Side-chain changes in a minibinder against ribosomal protein S5 alanine N-acetyltransferase

The target was the 30S ribosomal protein S5 alanine N-acetyltransferase from Alphaproteobacteria.

Target sequence: MALWRDDSPTIELETRDLVLRAPRAEDYEAWAKLRAASRRHTERWEPSWTEDELTRTAYRGRLRRYDLDWKEGRGAPFFVTRKRSNLLIGACNLNNIKRGVMQSADIGYWIGAPYVRQGYARQAIRRVLAFAFHELQLNRIEAAVQPENTVSRALLDEIGFSHEGLARRLLYIAGEWRDHDRLALLAGDPIRG

Starting binder sequence: DDILVVRTKDYKYAIRAEDPRVKVFNAAGTLQVGSLTKEEFKEKQGKELPDNLMLMAVLKDLN

Co-folded model of the target and the binder:
């Protein structure tokens, strides 16, 4: 266990309905249940699961990588919870934070199948973007979305991302190398809502 | 509505961009127990909390 973090300050983000916070060891059961219940909804868009994808051991390894990313400023993984119930409903992460001449990161998200189409993804993404631009002073946030994922593409368009091109055969997903639209939002662009 | 929260063992600090003061709550977040200016908060955190690069980046740009 990484005892150096037991008393360390943590960052959370709040919106009207949500609390976004780092994943914790105590989240394993809720996370595994939600991932399993959401698999049919997400598998078309994500890399195939490993045999140990939902084990506690794999989850602990994932937490160690997340903790290091937070400490070293390379990423900000957030679980998305409903404020009043503390119910875990998904995740929204900044990944690959780059400093120096780049000042950029990638954003990724998922909302569990029982909670989709209730505005939660929009709230979470908009709050993480505000964090990235205002608290971290980043210049550019990127997203990659398969063209066939029209729901996710429409959401990112509505928030204000601009399409920058097609990344051909970017990721191996569902048995094939899949194209992805490259999208970006810049500091100073409105975060629409 | 957008709130940045810093949690320590004993307190929840709630920070809004347009509020010059940081509100201080008990650990459970149920009772406001004080407030301080953003400058006082930055000074206090810089002296008393363990460093990590993400927290330091957030504190550096707090107005």
């Amino acid at each position: 266990m990484a005892l150096w973090r037991d008393d360390s300050p943590t960052i959370e983000l709040e919106t009207r309905d949500l609390v976004l916070r780092a994943p914790r060891a105590e989240d394993y059961e809720a996370w595994a249940k939600l991932r399993a219940a959401s698999r049919r909804h997400t598998e078309r868009w994500e890399p195939s699961w490993t045999e140990d994808e939902l084990t506690r051991t794999a989850y602990r390894g994932r937490l160690r990588r997340y903790d290091l990313d937070w400490k070293e400023g390379r990423g900000a993984p957030f679980f998305v919870t409903r404020k009043r119930s503390n119910l875990l409903i998904g995740a929204c992460n900044l990944n690959n934070i780059k400093r120096g001449v780049m000042q950029s990161a990638d954003i990724g998200y998922w909302i569990g199948a029982p909670y989709v189409r209730q505005g939660y993804a929009r709230q979470a993404i908009r709050r993480v973007l505000a964090f990235a631009f205002h608290e971290l002073q980043l210049n550019r946030i990127e997203a990659a979305v398969q063209p066939e994922n029209t729901v996710s593409r429409a959401l990112l368009d509505e928030i204000g991302f601009s399409h920058e091109g097609l990344a051909r055969r970017l990721l191996y997903i569902a048995g094939e190398w899949r194209d992805h639209d490259r999208l970006a939002l810049l500091a100073g662009d409105p975060i629409r809502g | 509505d957008d709130i940045l929260v810093v949690r320590t063992k004993d307190y929840k600090y709630a920070i809004r961009a347009e509020d010059p003061r940081v509100k201080v709550f008990n650990a459970a977040g149920t009772l406001q127990v004080g407030s301080l200016t953003k400058e006082e908060f930055k000074e206090k955190q810089g002296k008393e909390l363990p460093d990590n690069l993400m927290l330091m980046a957030v504190l550096k740009d707090l107005n």

All structures and binding effects described here were predicted rather than measured, and may be mistaken.

The first variant, D1M, was predicted to be deleterious relative to the starting design, which served as the baseline. The binder's N-terminal aspartate had grazed target E14 and T15, whereas methionine found no lasting partner, so the added hydrophobic surface probably stayed exposed.

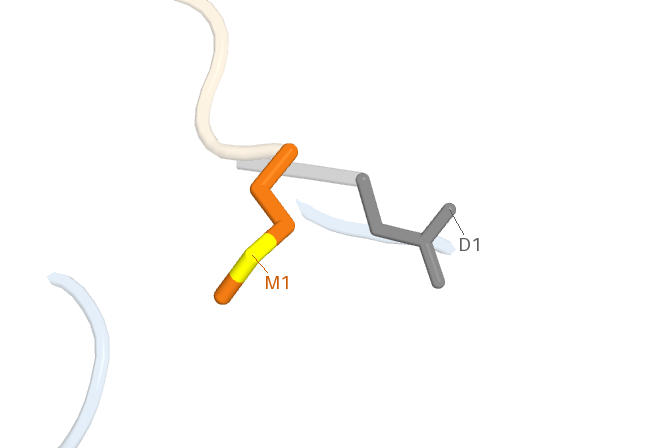
D1M, with no target residue near enough to draw; close-ups show old side chains in gray, new ones in orange and target residues in blue. Dashes in these pictures mark polar contacts in a single prediction; some don't hold up in repeat predictions, and the text doesn't count them.

With K60P, in the binder's second helix, computed binding went down. Neither residue engaged the target steadily, but binder L4 lost target F131 and E135, and binder N52 lost target K71. Proline may have distorted the helix and disturbed the neighbouring packing.

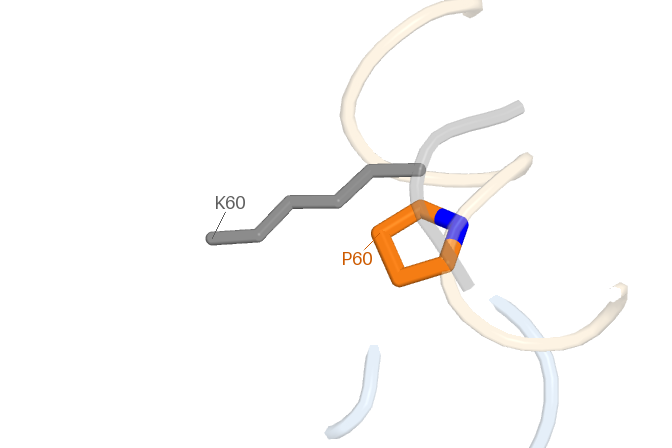
K60P, with no target residue close enough to be shown.

A57H, in the same helix, was predicted to be neutral. Histidine rested against target R99, which alanine had only brushed. Binder P50 and N52 meanwhile lost target P9 and K71, respectively, perhaps cancelling any gain.

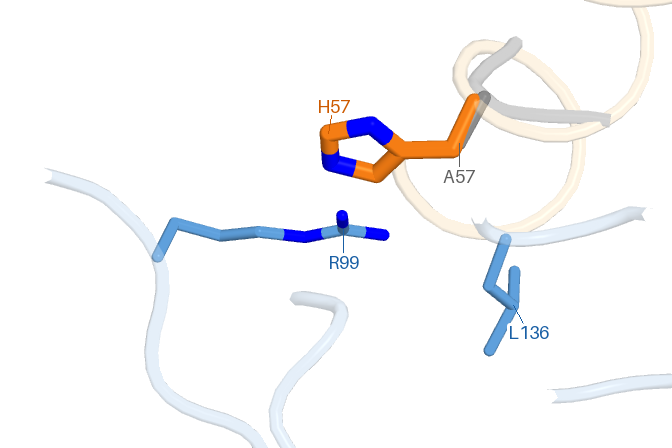
A57H beside target R99 and L136.

The modelled interface deteriorated with V58F. Valine in the second helix had fitted against hydrophobic target I11 and F131, while phenylalanine lay against target E135 instead. Although binder L4 picked up target I11 and L13, the ring appeared too bulky for the valine's place.

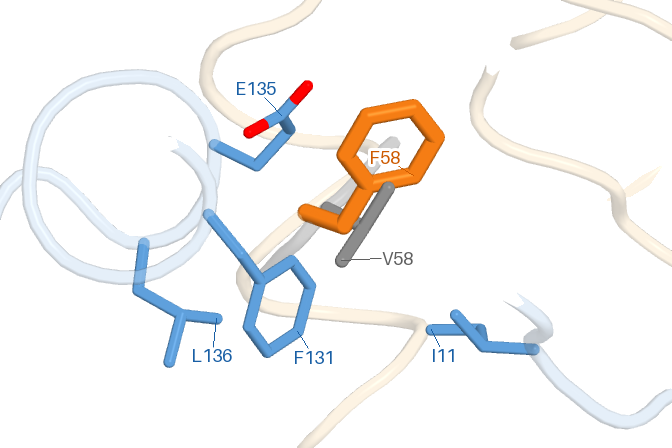
V58F with target I11, F131, E135 and L136.

N52L+L55V lowered computed binding. Position 52, in the loop before the second helix, moved from target K71 to P9, and the shorter valine gave up the leucine's hold on target P9 and I11. The binder shifted, breaking the backbone hydrogen bond from its L53 to target K71. Weaker hydrophobic anchoring at 55 was a plausible cause, though neither change was tested alone.

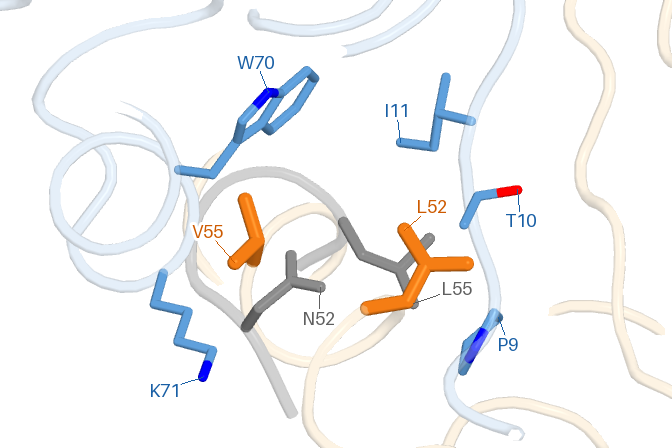
N52L+L55V, with the old binder laid onto the new pose, near target P9, T10, I11, W70 and K71.

K12R+P50E was also predicted to be deleterious. Arginine in the binder's second strand kept the positive charge but not the lysine's salt bridge to target E14, and glutamate in the loop abandoned the proline's contact with target P9. Binder R7 also came near the like-charged target R24. Either change could have been responsible.

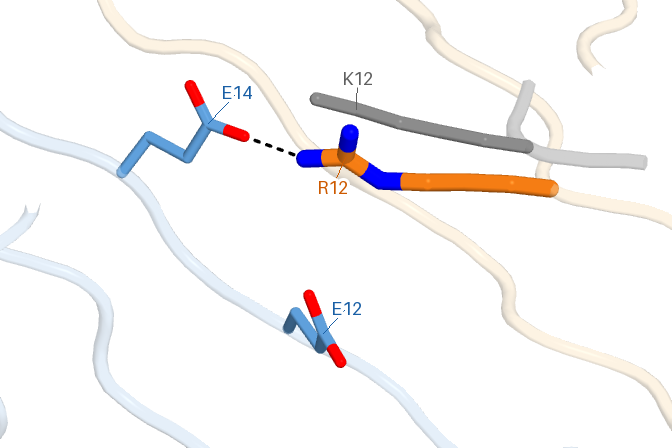
K12R with target E12 and E14.

E48Q left computed binding about level. This position in the binder's first helix had no stable target contact with either side chain, which probably explained why its charge mattered little.

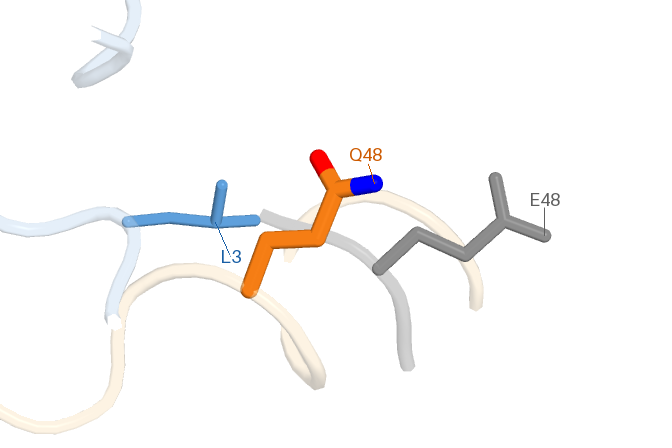
E48Q and target L3.

With L4N+R7K, both in the binder's first strand, the modelled interface deteriorated severely, and the binder could no longer be placed reliably. Leucine had lain against target F131 and E135, while arginine had formed a salt bridge with target E12. Lysine preserved the charge, making the polar asparagine the likelier culprit, but the pair did not separate the two.

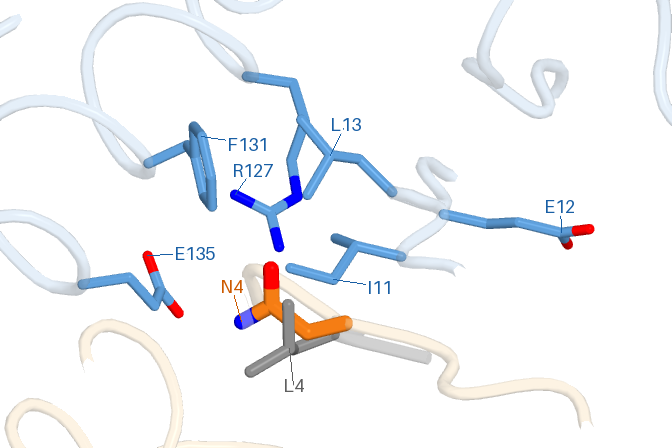
L4N, laid onto the earlier design's pose, among target I11, E12, L13, R127, F131 and E135.

L4M was predicted to be deleterious. Methionine retained target F131 and E135 and also reached I11 and L13, so lost contacts could not explain the result. The branched, less flexible leucine may simply have fitted this hydrophobic patch better.

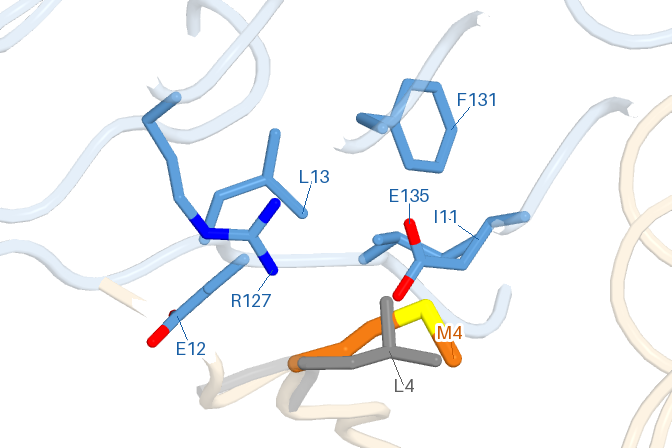
L4M among target I11, E12, L13, R127, F131 and E135.

Computed binding fell sharply with L4H, and no dependable arrangement of the complex emerged. This single change suggested that the patch around target F131 needed an aliphatic side chain and could not accommodate a polar ring.

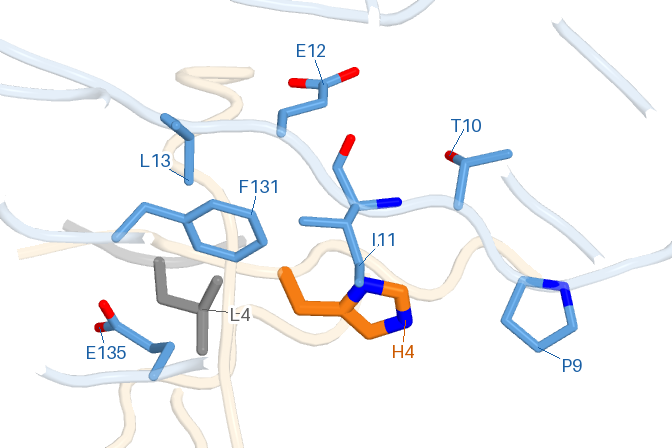
L4H, laid onto the earlier design's pose, with target P9, T10, I11, E12, L13, F131 and E135.

D61G, in the second helix, was predicted to be beneficial and became the new baseline. Aspartate had leaned on target Q137, whereas glycine only skimmed target H134, E135 and Q137. No added contact accounted for the gain, but removing a negative charge near target E135 may have relieved repulsion.

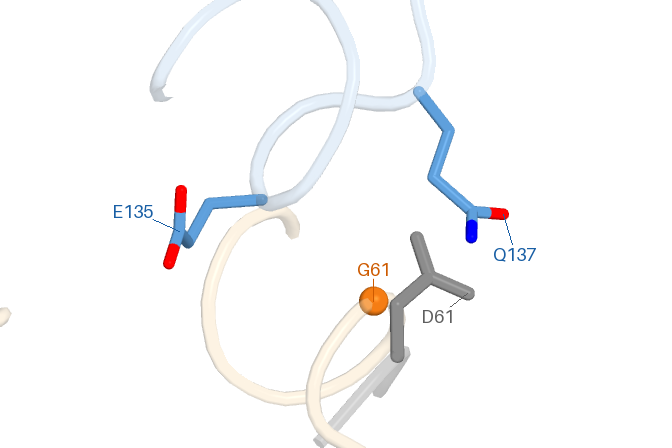
D61G beside target E135 and Q137.

On this background, Q45L was predicted to be neutral and was not kept. Glutamine in the first helix had made marginal contact with target P9, and leucine made no steady contact. Gains and losses elsewhere appeared to balance: binder I3 met target E14, for example, while binder K12 lost its salt bridge to that residue.

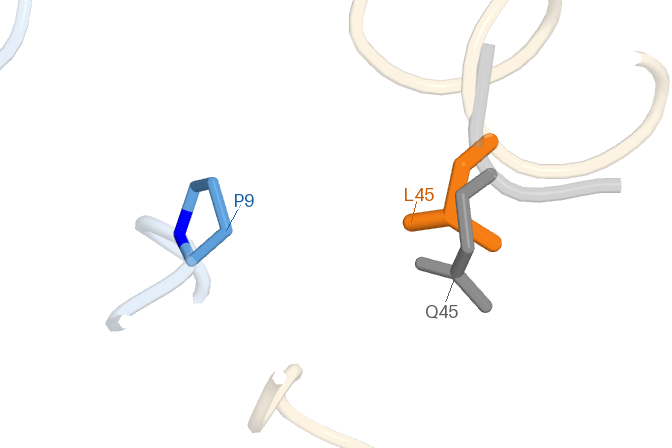
Q45L near target P9.

The modelled interface improved with L49Y, which joined D61G in the baseline. Both side chains at this loop position rested against target P9, and binder I3 gained contact with target E14. Aromatic rings stack well against proline, so tyrosine may have covered it more effectively.

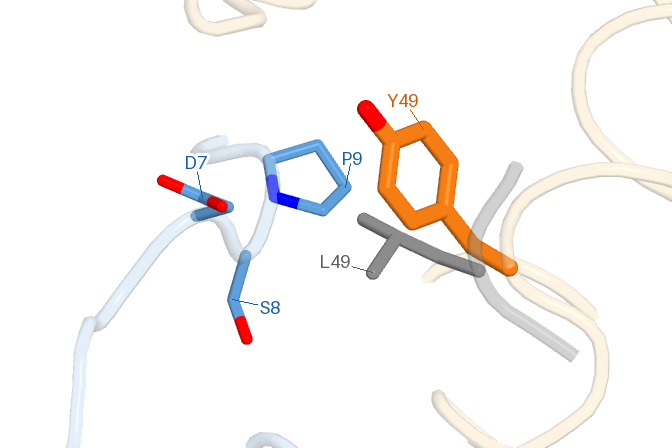
L49Y with target D7, S8 and P9.

R7H brought computed binding down. Histidine preserved the first strand's backbone hydrogen bond to target T10 and still touched target E12, but the salt bridge disappeared, as did the contact between binder L4 and target F131. A shorter, largely uncharged side chain was probably a poor partner for the glutamate.

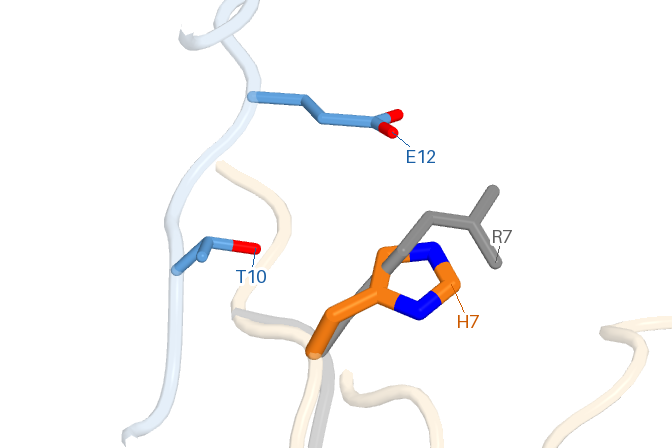
R7H with target T10 and E12.

D1M+L53P was predicted to be deleterious. Methionine only grazed target E14. Proline, at the start of the second helix, stayed against target K71 and E72 but, lacking an amide hydrogen, lost the backbone hydrogen bond to K71. Since D1M had been unfavourable alone, the decline could not be assigned to proline.

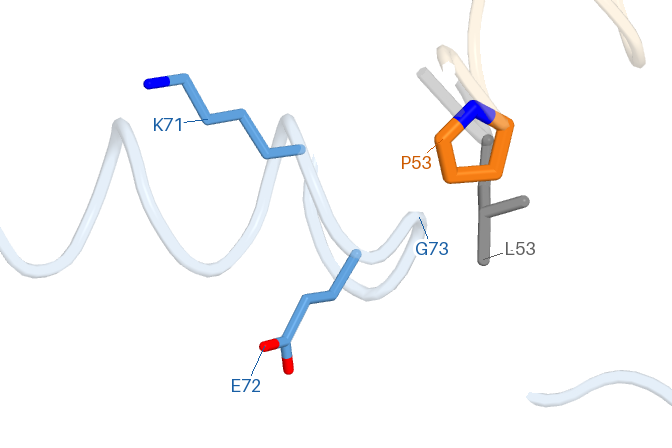
L53P with target K71, E72 and G73.

V5I+N52D made little difference to computed binding and was set aside. Like valine, isoleucine hydrogen-bonded through its backbone to target E12 and lay against E12 and E14. Aspartate replaced the asparagine's glancing contacts with a hydrogen bond to target W70, and binder M54 reached target I97, without evident net benefit.

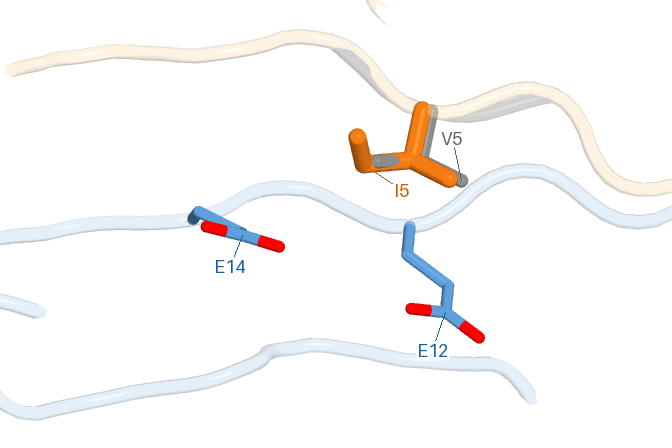
V5I beside target E12 and E14.

With V6A+L53P, computed binding went up, and both changes entered the baseline. Alanine in the first strand, like valine, touched the target only lightly, around P9 and T10. Proline again kept its contacts with target K71 and E72 while giving up the hydrogen bond. Binder Y49 now lay along target D7 and S8 and hydrogen-bonded to the D7 backbone. A smaller residue at 6 or a stiffer helix start may have let it settle there, but neither change was isolated.

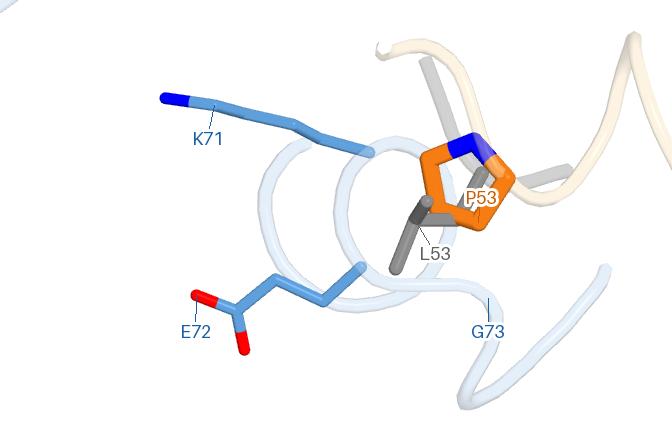
L53P alongside target K71, E72 and G73.

L4K+Y49R was predicted to be strongly deleterious, leaving no credible model of the complex. Lysine put a charge where leucine had met target F131, and arginine replaced the ring that had covered target D7, S8 and P9. The damage was consistent with the earlier sensitivity of position 4, although the loss of tyrosine may have contributed.

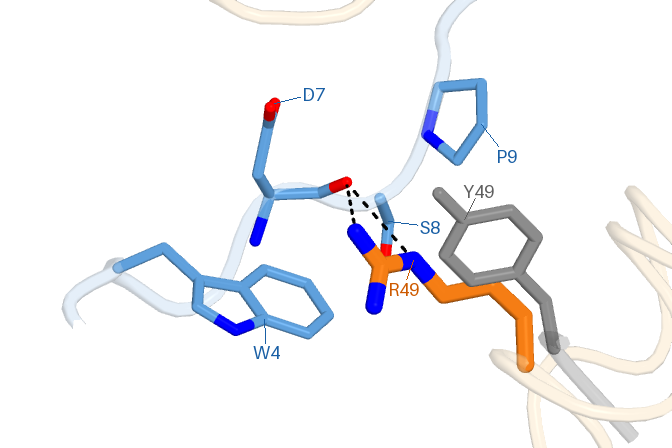
Y49R with target W4, D7, S8 and P9.

The best design overall therefore carried V6A+L49Y+L53P+D61G. Its computed binding was far better than that of the starting design, and its interface was modelled with confidence.

Final binder sequence: DDILVARTKDYKYAIRAEDPRVKVFNAAGTLQVGSLTKEEFKEKQGKEYPDNPMLMAVLKGLN

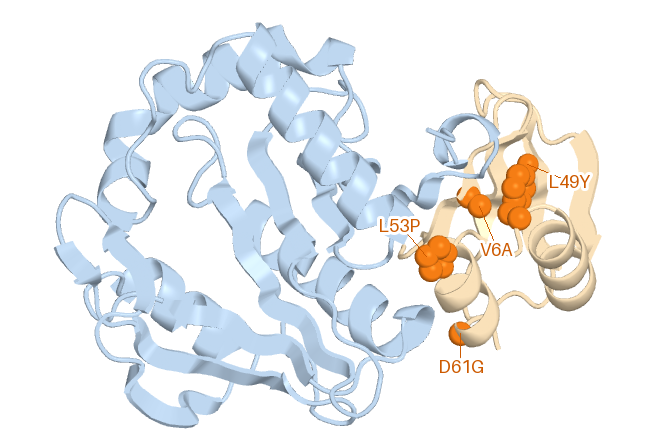
The final complex, with the target in pale blue, the binder in pale orange and the side chains that differ from the start as orange spheres.

Taken together, the predictions favoured a binder whose first strand paired with the target's, through backbone hydrogen bonds from positions 3, 5 and 7 to target E14, E12 and T10. Arginine at binder position 7 and lysine at 12 suited the acidic target E12 and E14. The hydrophobic patch around target I11 and F131 preferred leucine at binder position 4 and a compact valine at 58. Target P9 was best covered by tyrosine at 49, with leucine at 55 alongside, while binder P53 and M54 met the target from W70 to G73. Glycine was preferred to aspartate at 61, near target E135.

The predictions argued most strongly against polar or charged residues at binder position 4, where even methionine was unfavourable. They also disfavoured a bulky ring at 58, histidine at 7, proline at 60 and methionine at the N-terminus. Additional contacts alone did not ensure better computed binding, which seemed to depend more on matching the shape and charge of each site.